Fitting a minibinder to a Clp protease subunit

How does a small protein cover a surface that mixes oily side chains with polar groups? Burying hydrocarbon is generally favourable, but a polar group stripped of water needs a new partner. That is the problem posed by this site on the ATP-dependent Clp protease proteolytic subunit from Mucilaginibacter, where methionines, leucines and isoleucines lie among serines, lysines and exposed backbone.

The target sequence is: MKIYLYDTETDCIGSGSLSSAYVKSQLDAAAGADVAVHISSVGGSAFDAIAIYDLLKKYPGNVTTYIDALAASAASVVAMAGGKIVMSKYALLMIHKPMVGSGGNADELLKDVQMLNVVQSRLAQIYMDKSGLDGVTVNSLINSVTWMTAGNLNSEPVVSSLHQSKFRPQWQVSFHYNDCSCEFL

The starting binder, 63 residues long, is: SNSDDDEDNNRFLVKTNFLAMAAARGDRETARRVLRSIEEQFPDREVPEFRYPDGTPVTLPEQ

Predicted complex (target, then binder):
């Protein structure tokens, strides 16, 4: 059985056919048969990603996750749930700190900081379990600013061309990179 | 094998992608840690050469 977690103009991880409720309904319908989860997503709700991760890990059949173009942020968490992870030749796996749109007084902002730290701790454990890397290394990867190439690096095998020095840190990275308005809360 | 081979293949895949990401960010310390982890766990696998933004290759210091 195949499940497609592909972003649309309106949907990302946590909404529509990328929601944890939808994934659960598909897993129930698969009834223990092997499942292929195909991913092409910039991310979305971290809580939905953790829920999807747990649903896939508890699923009694074999789960293979396929990174078809991009598994970034919350979508990378879902990719980690595969008993086998398969990645297309030009696909990307990217991780960064969880984020939330926040406002209010100091107490409200501090609560959001505390929540983000708990979410980051859970994500770090998932990445550690899957990679076998230690917590210092994984947290360094999560804490690094995510670079995006200017939007015209789009089709070439990128490893040999990624050393171009025109990349800049983006201090304002919302869930990626244009169009998904999903928030961690 | 099966689930053990998949676990090793998953770890190699995830580590090599994390190495690529650390290299692209110019994070030399993290890139070296990840590369060392790959070479220790998978000494017989070929690792793609990744480069920092200045074009220098990710390598381990001589020890």

The binder lays its first helix across the site, with some help from its second. Each step mutates the parent sequence, meaning the best design so far, and is compared with it. All structures here are predicted, and every verdict on binding is computed from them rather than measured.

In the binder's first helix, D6 rests against target K84, and V14 against target M80 and S131. Do D6S and V14L make it bind better? No, predicted binding stays about the same, and the parent stays. The longer leucine also reaches target I85 and K130, while the serine leaves K84 and only grazes G83. Small gains and losses may cancel.

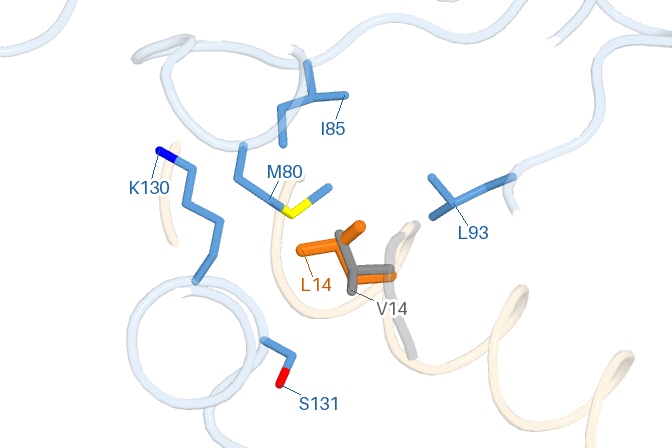
V14L near target M80, I85, K130 and S131, with the old side chain gray, the new one orange and target residues blue. Here and below, any dashes link polar atoms that lie close in one sampled model; some don't hold up in repeat predictions, and the text doesn't count them.

Binder L13, in the first helix, lies against target I85 and M87, while loop residue Y52 has no regular partner on the target. Do L13V and Y52W improve recognition? No, predicted recognition worsens. The variant cannot be placed reliably, so its contacts offer no explanation. Valine is shorter than leucine and less suited to a helix, but the bulky tryptophan could also be responsible.

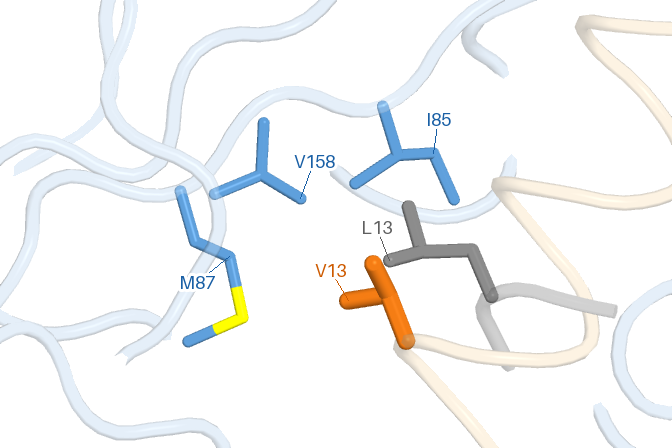
L13V beside target I85 and M87.

Binder N10 hydrogen-bonds to the backbone of target G83 and I85, and second-helix R33 skims target V136, T137 and S140. If only improvements are worth keeping, do N10E and R33F qualify? They don't; predicted binding falls sharply, with no dependable bound arrangement. Asparagine both donates and accepts hydrogen bonds, whereas the longer, charged glutamate only accepts. That may spoil the backbone pairing, though R33F could contribute.

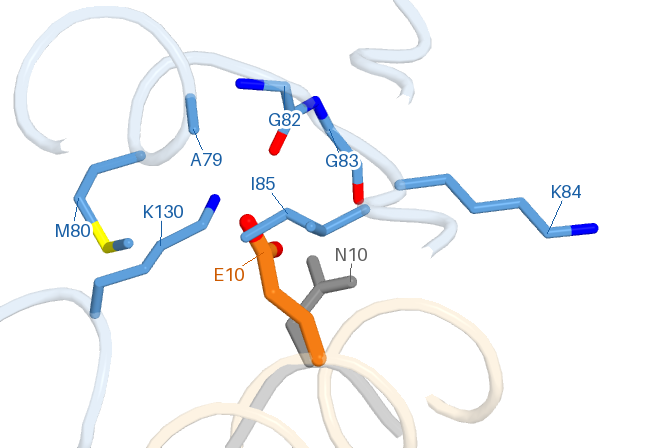
N10E laid onto the earlier design's pose, near target G83, K84 and I85.

First-helix K15 touches target L133, and binder loop residue R51 makes no lasting contact. Are K15I and R51Y favourable or unfavourable? Favourable, by prediction, and this variant becomes the parent sequence. The binder moves, with I15 meeting target S131 as well as L133, and F18 reaching target M80. Y51 merely brushes target Q164. An uncharged, oily isoleucine plausibly suits the neighbouring leucine better than lysine does, although neither mutation is tested alone.

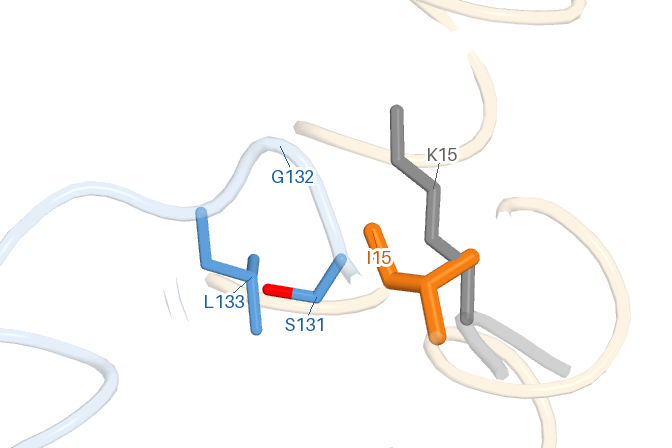
K15I beside target S131, G132 and L133.

Farther along the first helix, R25 hydrogen-bonds to the backbone of target I95 and L141 and touches S144. Binder loop residue F42 has no consistent contact. Would R25A with F42L improve on the parent? Yes, a large predicted improvement, and both are carried forward. A25 sits against target S144 and M148. As the binder resettles, its M21 trades target L141 for L93 and V145, and its R11 bonds to the backbone of target D129. A small side chain may let the helix seat well enough to outweigh the lost arginine bonds, while F42L could act within the binder.

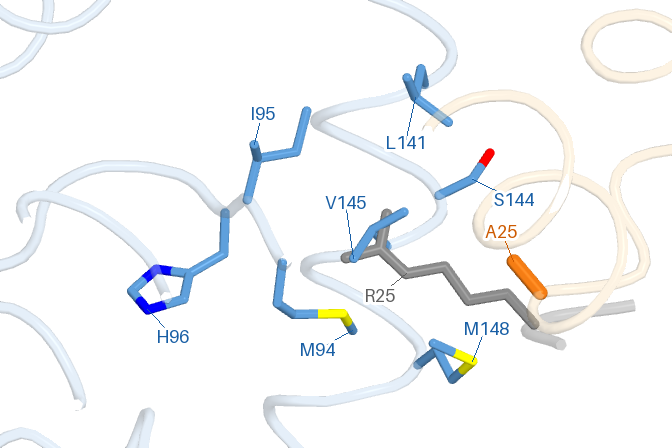
R25A among target I95, L141, S144 and M148.

Neither N9 nor A20 in the first helix holds a stable contact with the target. Do N9D and A20G represent an improvement? No, predicted binding is about level, so neither is kept. The binder shifts and G20 comes just within reach of target W171 and F175, while D9 stays unengaged. Both positions seem peripheral.

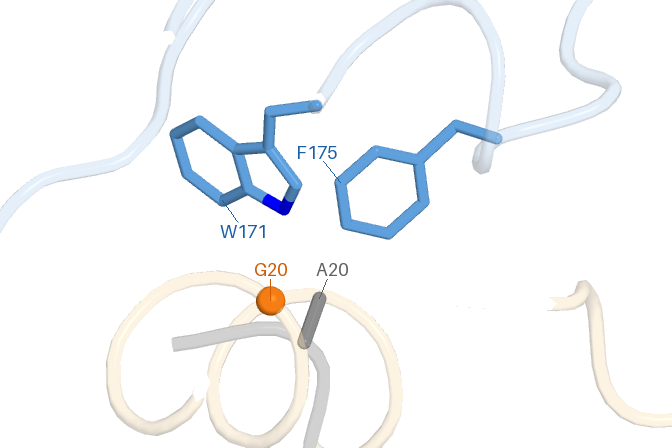
A20G near target W171 and F175.

Binder F18 nestles among target M80, I95, Y127, S131 and L141, and R11 bonds to the target's D129 backbone. Do R11H and F18V make it bind better? No, it is predicted to bind far worse, and its placement becomes uncertain. Valine probably leaves much of the ring's space empty, and histidine lacks arginine's reach. Either could account for the drop.

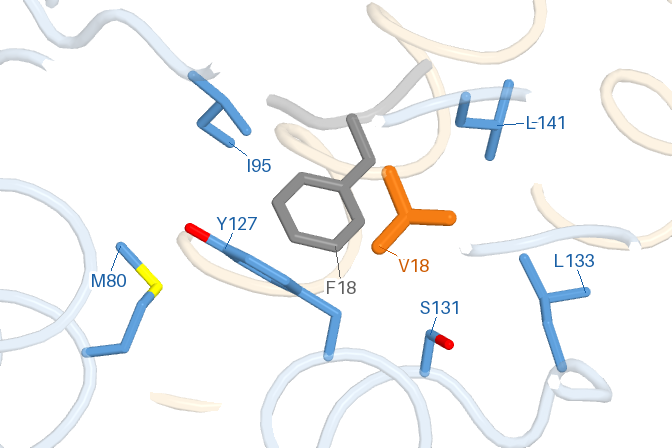
F18V among target M80, I95, Y127 and L141.

Binder D6 lies against target K84, and L13 against target M87. Do D6H and L13S improve recognition? No, predicted recognition is far worse. Histidine still meets K84, but serine hardly reaches M87, and binder N17 loses that methionine too. Uncovering this oily patch is a likely cost, as is removing a negative charge beside a lysine.

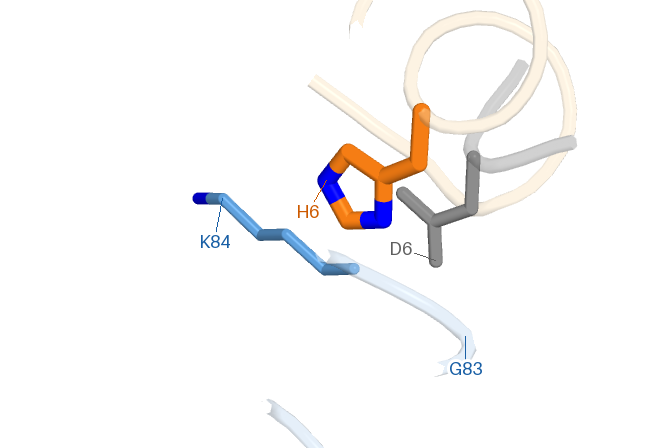
D6H beside target G83 and K84.

Binder N10 bridges the backbone of target G83 and I85, while A25 touches target S144 and M148. Do N10S and A25R earn a place? They don't; predicted binding drops steeply. The shorter serine keeps the I85 bond but loses G83. Arginine bonds to target S144 and the S140 backbone, yet binder D27 loses its own bond to S144, and M21 loses target V145. This fits the idea that bulk at position 25 disturbs the seating, though N10S may share the blame.

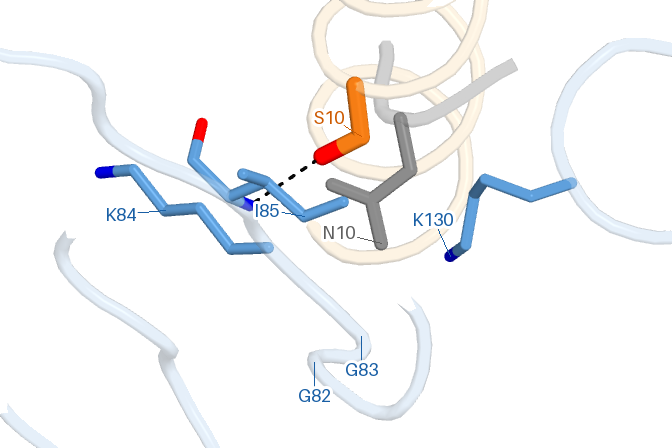
N10S near target G83, K84 and I85.

The parent's N10 still holds its backbone bonds, and its loop residue P53 has no settled contact. Are N10D and P53V favourable or unfavourable? Unfavourable, according to the prediction. V53 picks up target V159, but D10 loses the G83 bond while keeping I85. Aspartate has nearly asparagine's shape without its side-chain donor, which suggests that the amide itself matters, although the proline's loss could too.

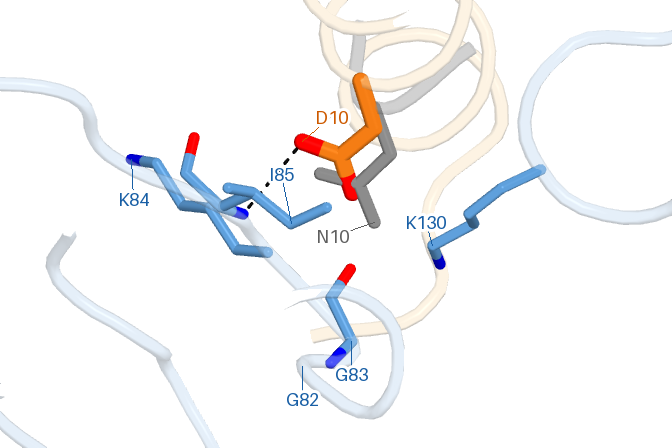
N10D near target G83, K84 and I85.

Binder F18 occupies its largely hydrophobic pocket, and second-helix S37 grazes target G132 and L133. Would switching to F18M with S37A help? No, it is a predicted setback. Methionine retains target Y127, S131 and L141 and adds L133, but gives up M80 and I95. A37 only brushes L133, and binder R11 and Q41 lose backbone bonds to target D129 and S131, respectively. A flexible chain may fill this pocket less well than a broad ring.

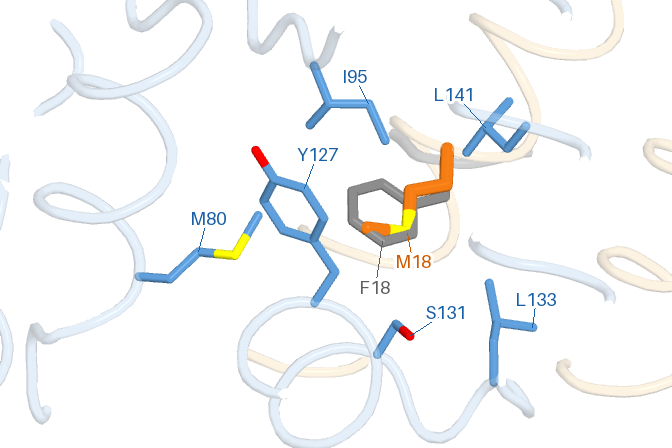
F18M among target M80, I95, Y127, L133 and L141.

Next to the pocket-filling F18, binder N17 rests on target M87 and L93. Is the N17E and F18E variant an improvement? No, it is a large predicted regression, with no trustworthy placement. Keeping the parent's arrangement would press negative charges against mostly oily residues, probably at a heavy cost in lost hydration.

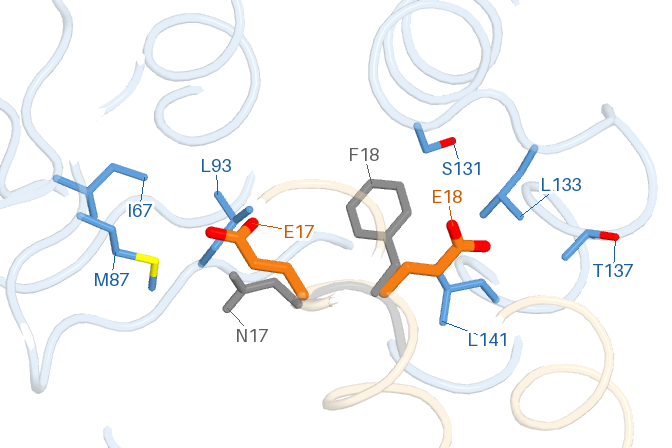
F18E and N17E laid onto the earlier design's pose, near target M87, L93, L133 and L141.

Binder R11 touches target S131 besides bonding to the D129 backbone, and loop residue Y52 remains unengaged. Do R11S and Y52H strengthen binding? No, predicted binding is far worse. The binder moves, S11 bonds to the backbone of target K130 instead, and H52 lightly meets target Q172. The replacement bond may not make up for arginine's reach. However, both variants that alter Y52 fare poorly, so that tyrosine might support the binder's fold.

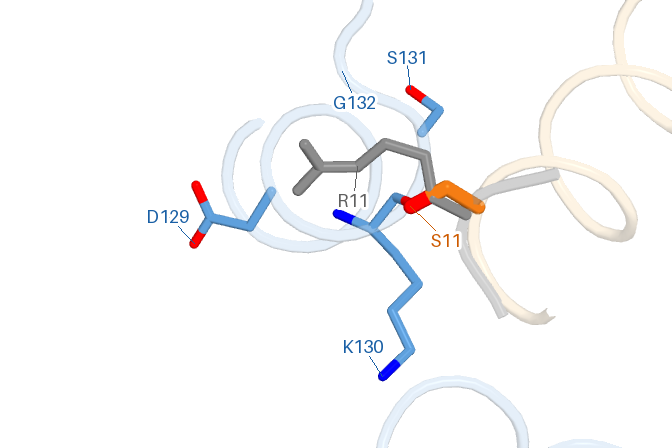
R11S beside target D129, K130 and S131.

In a binder loop, D27 hydrogen-bonds to target S144, and second-helix T30 leans on target S140 and L141. Do D27I and T30S improve recognition? No, predicted recognition worsens greatly. Isoleucine touches S144 but its side chain cannot bond to it, and serine bonds to S140 but leaves L141. Binder M21 also loses target L93. Removing a polar partner and threonine's methyl group together may loosen this end of the interface.

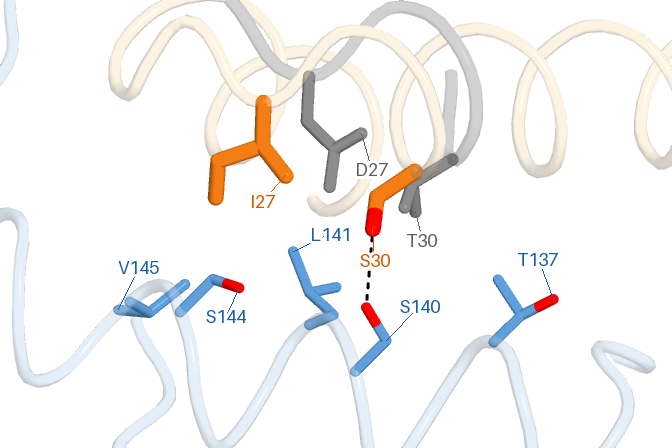
T30S and D27I near target S140, L141 and S144.

Binder V14 contacts target M80, K130 and S131, while I15 contacts target S131 and L133. Do V14T and I15V make the cut? They don't; predicted binding goes down. In a shifted arrangement, V15 keeps the same partners, but T14 loses M80. Since the earlier variant with leucine at 14 holds level, threonine's polarity may be the trouble, though the smaller side chain at 15 could also count.

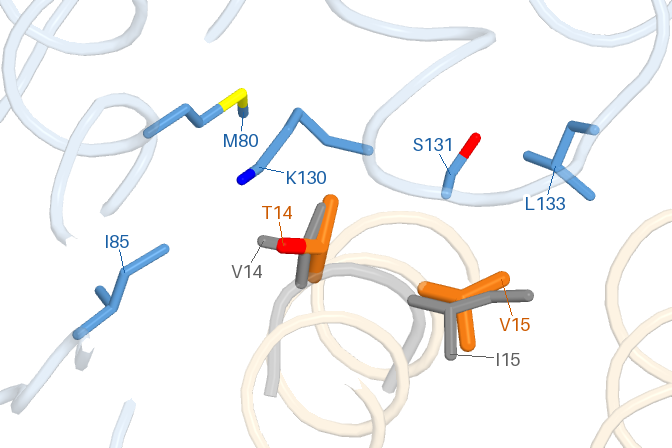
V14T and I15V near target M80, K130, S131 and L133.

The best design overall carries K15I, R25A, F42L and R51Y. It is predicted to bind far better than the start, and its interface is modelled with confidence.

Its sequence is: SNSDDDEDNNRFLVITNFLAMAAAAGDRETARRVLRSIEEQLPDREVPEFYYPDGTPVTLPEQ

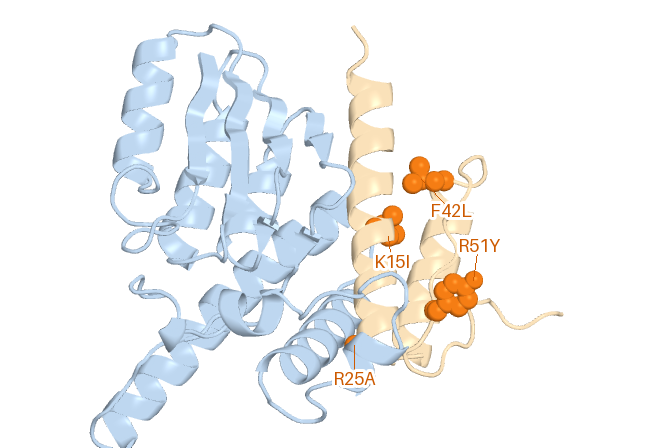
The whole final complex, with the target pale blue, the binder pale orange and side chains that differ from the start as orange spheres.

Because the mutations come in pairs, lessons about single positions remain inferences. The predictions favor a binder helix with an oily face: phenylalanine at 18 for the pocket around target M80, I95, Y127 and L141, leucine at 13 over target M87, and aliphatic side chains at 14 and 15. Binder M21 and V34 extend that surface, though neither is varied. At 25, they favor a small alanine over arginine.

Around this core, the predictions favor polar side chains of matching length and chemistry: asparagine at 10 for the target's G83 and I85 backbone, arginine at 11 for its D129 backbone, aspartate at 27 for its S144, and threonine at 30 against its S140 and L141. They argue against putting charge on the oily face, shrinking its large side chains, or accepting a poorer fit in exchange for a new hydrogen bond.